Design review of a minibinder against a KaiB family protein

The surface covered by this binder was formed by two loops of the target and the short helix between them. It offered exposed hydrophobic side chains, several aspartates and a stretch of accessible backbone. The target was a circadian clock KaiB family protein from Chromatiaceae, and the binder was a helical minibinder of 73 residues. All structures and binding effects described here were computed, not measured.

Target sequence: MERIHSESSVVQELVIQLYIAGDSEQNQAVCQRVSEFIEAALRAPYRLDIIDVLDQPDLADLAHVLVTPTLVVRTADSERRLVGDLSDAVRFQFVLSTVGMGEE

Starting binder: SRLTRKEAIEILRGLVRLFWRTYKAIKRSDISEETRERLRRLAYEIADLIEELNEEYGIILYRNTIPERFRRQ

Predicted complex (target, then binder):
Amino acid sequence: MERIHSESSVVQELVIQLYIAGDSEQNQAVCQRVSEFIEAALRAPYRLDIIDVLDQPDLADLAHVLVTPTLVVRTADSERRLVGDLSDAVRFQFVLSTVGMGEE
Amino acid sequence: SRLTRKEAIEILRGLVRLFWRTYKAIKRSDISEETRERLRRLAYEIADLIEELNEEYGIILYRNTIPERFRRQ
Repeated sequence: MERIHSESSVVQELVIQLYIAGDSEQNQAVCQRVSEFIEAALRAPYRLDIIDVLDQPDLADLAHVLVTPTLVVRTADSERRLVGDLSDAVRFQFVLSTVGMGEE
Repeated sequence: SRLTRKEAIEILRGLVRLFWRTYKAIKRSDISEETRERLRRLAYEIADLIEELNEEYGIILYRNTIPERFRRQ
């Protein structure tokens, strides 16, 4: 009944947004660590956008981001977030592996 | 102050949003230096209040939301 036939293969483009506040050494390290975690976890194409909320506060508002760093991982129909501490590889891997497992 | 923690969080959200707008406005090329300096003072006052509320209510996450030079030493 809930059969999805064929074709439409379900390759979902993953959009990853990292919100930071400024270009400090700490934030540069966050960006580097996030890039490394993504490369270790993903085998499929993705887009990584780095958003500095001090330059683009309207984008942060639209995404409902008020705490940095914040990582938002989205597919066409699902979303996951990591807020605050992005140093835990296990939590990061879990978020990337479970995005898109929601609505079927 | 006897704000509840929930009230403090609501105020912090507003202060963070205002700080980001104020910080961006400081960089505009089409404002007078007098206005720029007033905006800079406002940014410092907002950041100071963010730090006070964070410390008083144990809300540490918003601290990383402002540039280091606006944070207390």

At the start, the binder's first helix placed Trp20 against the target's Val53, Leu54, Pro57, Ala60 and Leu66, while its Arg17, Arg21, Lys24 and Lys27 faced the target's Asp55, Asp58 and Asp61. Its third helix ran along the target loop from Leu66 to Thr68. Each design was made from the best one so far, called the template, and compared with it.

Design 1 carried R13Q+W20R+E52D and showed a predicted gain in affinity over the start. Arg20, in the first helix, kept tryptophan's contacts with the target's Val53 and Leu54, gave up the rest of its packing, and hydrogen-bonded to the backbone of Val65 and Leu66. The binder's Gln13 lay against target Leu66 as arginine had, and position 52 stayed off the interface. The new bonds may have offset the lost packing, but no single change could be credited. This became the template.

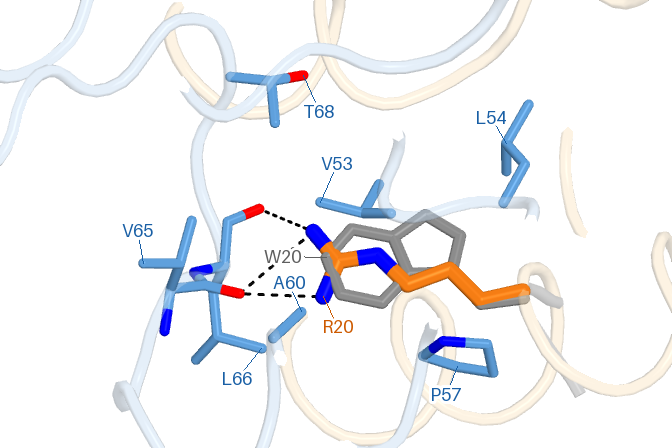
W20R beside target Val53, Leu54, Val65 and Leu66, with the old side chain gray, the new one orange and target residues blue. Dashes in these pictures mark polar contacts in a single prediction; the discussion ignores those that don't recur across predictions.

For design 2, R17K+K24N+P67F, the model gave severely impaired binding and could not place the binder reliably. In the template, Arg17 had paired with target Asp61, Lys24 had bonded to the backbone of Asp55 and rested on Pro57, and the binder's loop residue Pro67 had touched Leu54. Asparagine may have been too short to replace lysine, though any of the three changes could have been responsible.

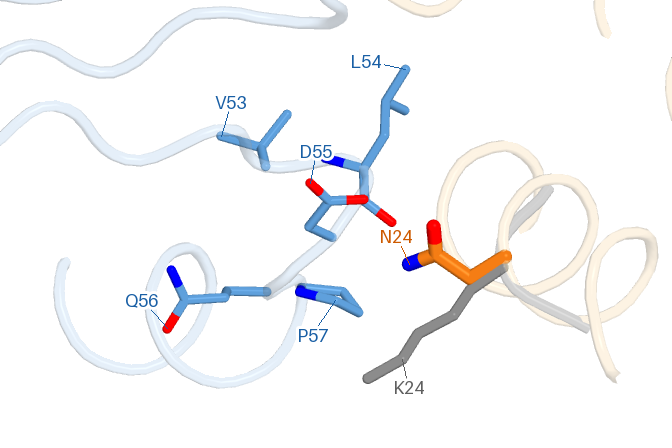
K24N overlaid on the template's pose, near target Asp55 and Pro57.

With I59L+T65S+K69's replacement of arginine, that is I59L+T65S+R69K, predicted binding moved upward in design 3. Thr65, in the third helix, had only grazed the target in the template, whereas Ser65 hydrogen-bonded to the backbone of target Leu66 and Thr68. Threonine had made those bonds in the starting design, so serine restored them, perhaps fitting more easily without the methyl group. The other two changes lay in binder loops with no steady target contact. All three were carried forward.

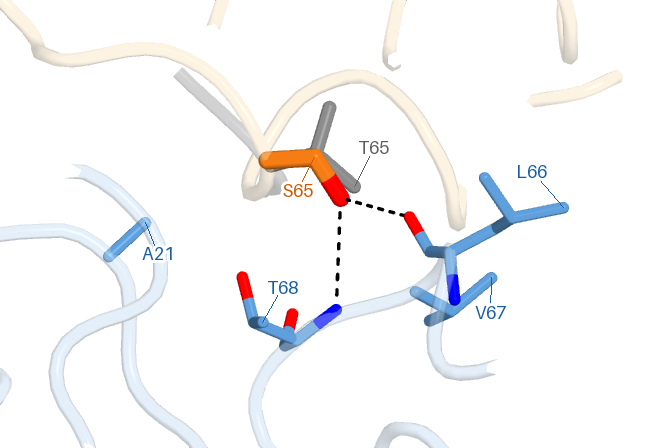
T65S beside target Ala21, Leu66, Val67 and Thr68.

Design 4, D52E+L61F+S65P, was classed by the model as strongly affinity-reducing, and its pose was uncertain. Proline has neither a hydroxyl nor a backbone NH, so it probably could not keep Ser65's bonds to the target loop, and it may have distorted the third helix. Phenylalanine also added bulk where the binder's Leu61 had met target Val67, while position 52 had been off the interface.

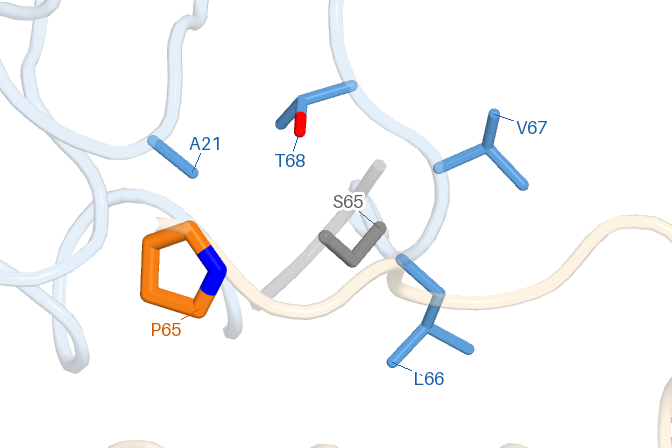
S65P overlaid on the template's pose, near target Leu66, Val67 and Thr68.

In design 5, K24L+L61I+N64F was predicted to be highly detrimental, leaving no dependable model of the complex. Leucine at 24 had no amine to bond with the backbone of target Asp55. The other changes altered the third helix where Leu61 had touched target Val67 and the backbone of Asn64 had bonded to Thr68. The damage could have come from either helix.

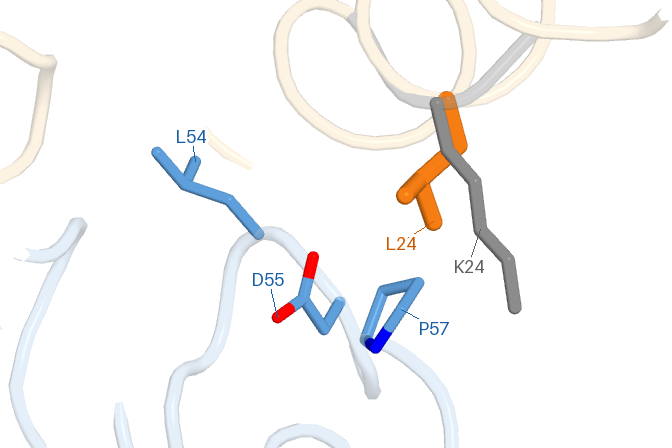
K24L overlaid on the template's pose, near target Leu54, Asp55 and Pro57.

Design 6, carrying R20F alone, showed higher predicted affinity than the template. Arginine had touched target Val53 and bonded to the backbone of Val65 and Leu66. Phenylalanine surrendered those bonds and settled against Val53, Leu54 and Ala60, suggesting that covering this hydrophobic patch was worth more than polar bonds at its edge. Elsewhere, the binder's Lys27 regained its salt bridge with Asp55 and Ser65 added a bond to Thr68, while Leu61 left Val67. This became the template.

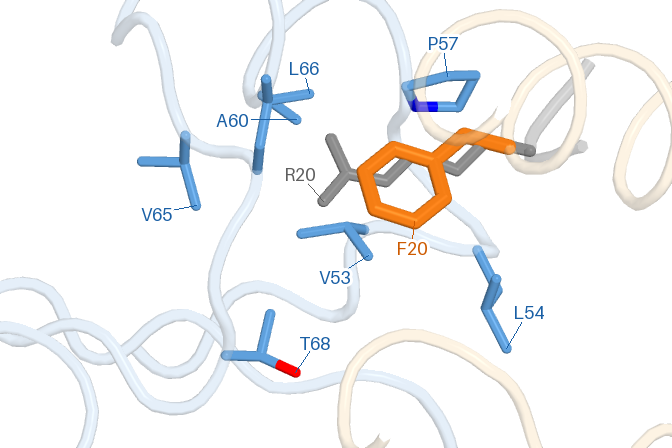
R20F among target Val53, Leu54, Ala60, Val65 and Leu66.

The model's output for design 7, L12I+E45A+L61K, was greatly impaired binding with no trustworthy pose. None of these binder positions had held a steady contact with the target in the template, so the contacts did not explain the loss. An effect on the binder's own helices was possible.

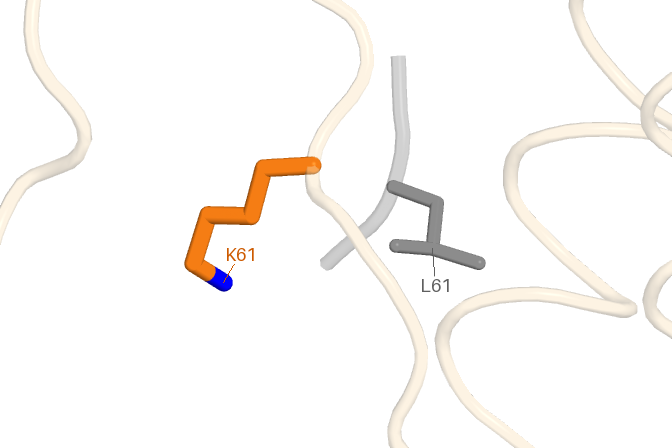
L61K overlaid on the template's pose, with no target residue close enough to draw.

After R21K+K24D+K27Y in design 8, modelled binding fell sharply and the placement became unreliable. The binder's Arg21 had formed salt bridges with target Asp58 and Asp61, while Lys24 and Lys27 had both engaged Asp55. The changes removed two positive charges and put a negative one beside that aspartate, so repulsion and lost pairing were likely causes.

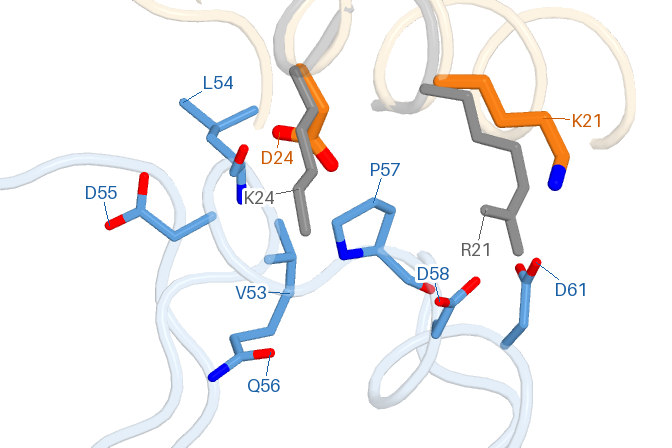
K24D and R21K overlaid on the template's pose, near target Asp55, Pro57, Asp58 and Asp61.

Design 9 made the single change K24R, which the model classed as strongly affinity-reducing, without arriving at a convincing pose. Lysine had lain along target Asp55 and Pro57 and bonded to the Asp55 backbone. Because arginine kept the charge, the position seemed to depend on shape as well: a compact amine may have fitted where a broad guanidinium group did not.

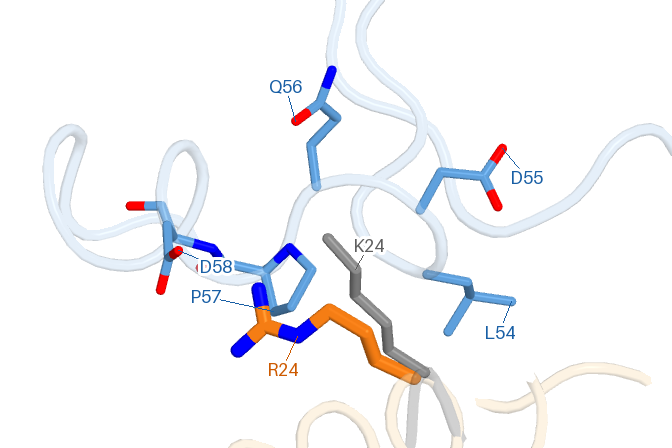
K24R overlaid on the template's pose, near target Asp55, Pro57 and Asp58.

In design 10, N64F on its own was predicted to be very harmful to binding, and the pose was again doubtful. The binder's Asn64 had bonded to target Thr68 through its backbone, which phenylalanine could in principle also do. The ring may instead have crowded the target loop or shifted the third helix. This change and possibly others had therefore been available to explain design 5.

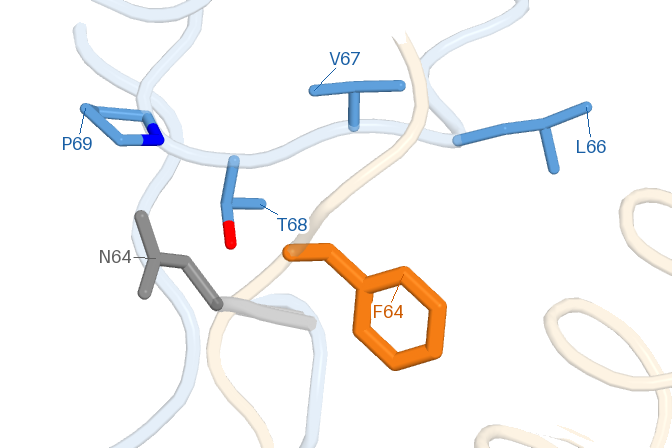
N64F beside target Leu66, Val67, Thr68 and Pro69.

Compared with the template, design 11, carrying F19L+N54I+L61K, gained predicted affinity. Lys61 reached target Val67, probably with the hydrocarbon part of its side chain, where leucine had made no steady contact. Leu19 lost phenylalanine's contact with target Leu54, and the binder's position 54, in the second helix, stayed off the interface. The credit could not be divided, but lysine at 61 was evidently tolerable here despite its presence in design 7. All three changes entered the template.

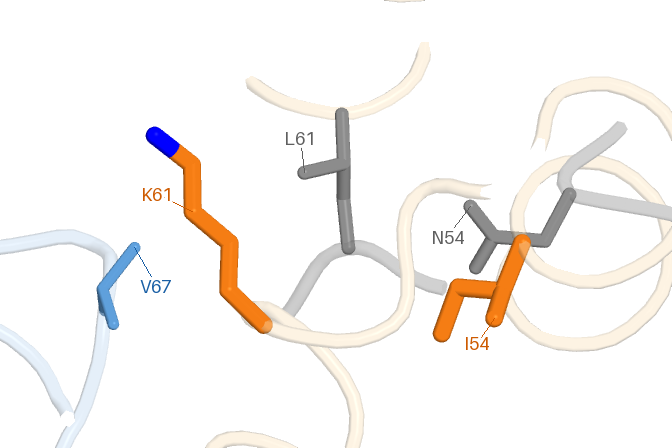
L61K and N54I, shown with target Val67.

For design 12, V16A+R21L+K24R, the model returned much weaker binding and no reliable pose. Alanine shortened the side chain with which the binder's Val16 had touched target Leu66, and leucine could not replace Arg21's salt bridges to Asp58 and Asp61. Since K24R had been damaging alone, the cost of the other two remained unknown.

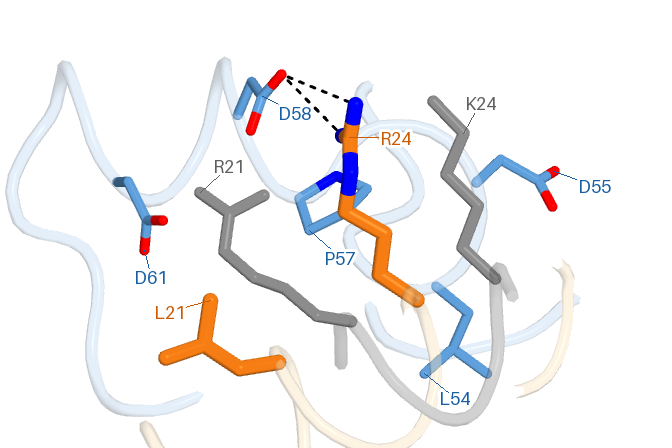
K24R and R21L beside target Asp55, Pro57, Asp58 and Asp61.

With Q13R+R21K+N64Y, predicted binding dropped steeply in design 13, and the binder's position was uncertain. Arginine at 13 had rested on target Leu66 in the starting design, and lysine at 21 preserved the charge facing Asp58 and Asp61. Suspicion fell mainly on Tyr64, another aromatic ring beside target Thr68, although it was not tested alone.

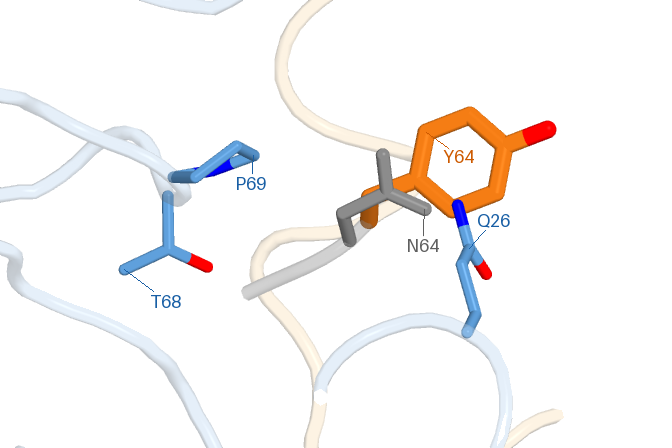
N64Y overlaid on the template's pose, near target Gln26, Thr68 and Pro69.

Design 14, R17A, was classed as roughly affinity-neutral in the prediction. In this template the binder's Arg17 touched target Leu66 but no longer paired with Asp61. Alanine hardly reached Leu66, and the binder's Phe20 picked up that contact, which may have compensated. The long side chain appeared dispensable, and the template was kept.

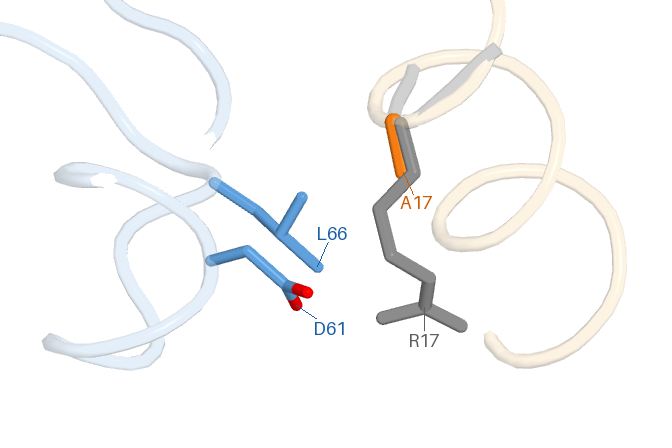
R17A beside target Asp61 and Leu66.

In design 15, F20R+R21K+K24R was predicted to be strongly detrimental. Arg20 bonded to the backbone of target Val65 and Leu66 but left Leu54 and Ala60. Arg24 still touched Pro57 but lost both the bond and the packing with Asp55, supporting the shape argument from design 9. Lys21 kept both of arginine's salt bridges, making it the least likely culprit. The binder's Arg17 came against Asp61, and Ser65 lost one bond to Thr68.

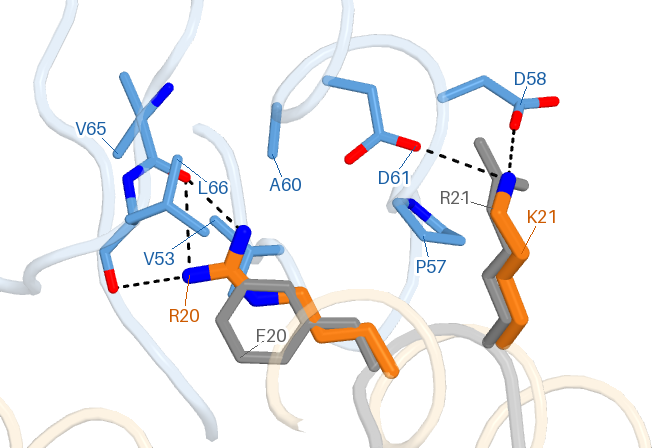
F20R and R21K among target Val53, Asp58, Ala60, Asp61, Val65 and Leu66.

Design 16, carrying A8V+F20R+I50V, showed a large predicted loss of affinity. Arg20 kept target Val53 and Leu54 and made its backbone bonds to Val65 and Leu66, but left Ala60. The binder's Arg17 gained a salt bridge with Asp61, while Lys27 lost its own with Asp55 and Ser65 lost a bond to Thr68. This largely reversed design 6 and pointed to position 20, though the changes at 8 and 50, both off the interface, may have contributed.

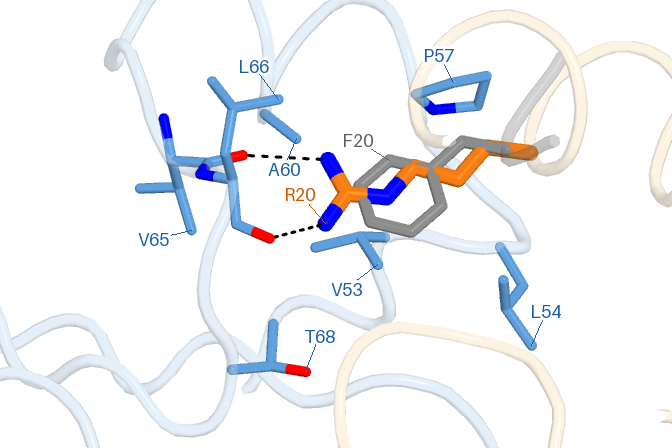
F20R among target Val53, Leu54, Ala60, Val65 and Leu66.

The model's output for design 17, G14A+F20W+K61E, was essentially unaltered binding. Tryptophan kept phenylalanine's contacts and extended to target Val65, Leu66 and Thr68, while the binder's Ser65 lost a bond to Thr68. Glu61 touched Val67 as lysine had, suggesting that charge mattered little there, and position 14 made no steady contact. The wider coverage brought no net gain in this combination, so the template stayed. Tryptophan's good showing also hinted that design 1 had owed its gain to something other than Arg20.

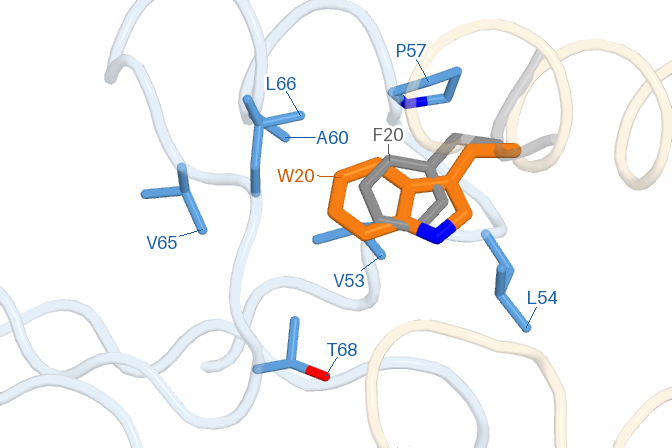
F20W among target Val53, Leu54, Ala60, Val65, Leu66 and Thr68.

After V16I+D52E+L59I in design 18, modelled binding moved far downward. Ile16 touched target Leu66 as valine had, positions 52 and 59 stayed off the interface, and the binder's Lys24 lost its packing against Asp55. The larger residue at 16 might have nudged the first helix, or the two reversions might have undone earlier gains, but the contacts explained little of so large a loss.

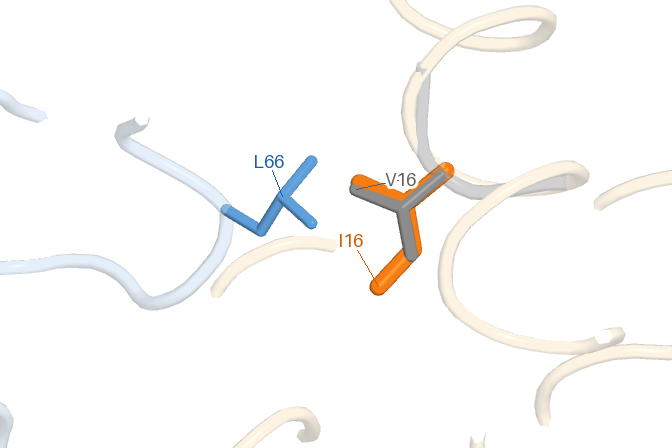
V16I beside target Leu66.

The best design overall was design 11, which carried R13Q+F19L+W20F+E52D+N54I+I59L+L61K+T65S+R69K relative to the start. It was predicted to bind far better than the starting binder, and its interface was modelled with confidence.

Final binder: SRLTRKEAIEILQGLVRLLFRTYKAIKRSDISEETRERLRRLAYEIADLIEDLIEEYGLIKYRNSIPEKFRRQ

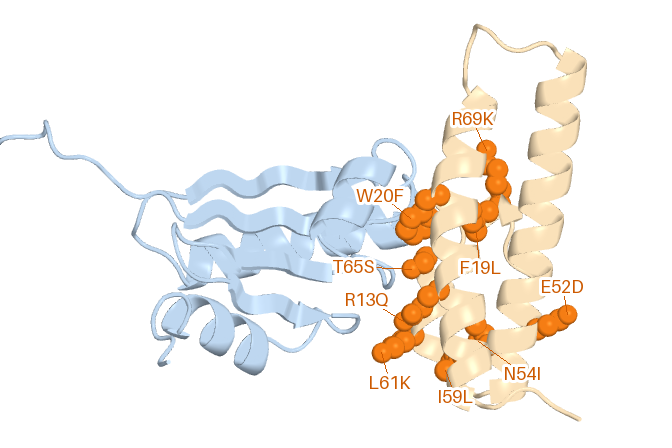
The final complex, with the target pale blue, the binder pale orange and the side chains that differ from the start as orange spheres.

The predictions favored an aromatic side chain at binder position 20, covering the target's Val53, Leu54 and Ala60. Phenylalanine beat arginine directly, and tryptophan appeared comparable in a combined change. Around it, the binder's Tyr23 and Pro67 lay against target Leu54, and Gln13 and Val16 against Leu66. Along the acidic edge, the preferred arrangement was Arg21 facing Asp58 and Asp61, Lys27 facing Asp55, and specifically lysine at 24, bonded to the Asp55 backbone. Against the target's Leu66 to Thr68 loop, the best designs used small polar residues, Asn64 and Ser65, with Tyr62 on Val67. Positions 17 and 61 looked more permissive.

The clearest things to avoid, each predicted to weaken binding in a direct comparison, were arginine at 20 or 24 and phenylalanine at 64. Tyrosine at 64, proline at 65, changes at 16 and removal of the positive charge at 21 or 27 appeared only in losing combinations, and so were disfavored with less certainty.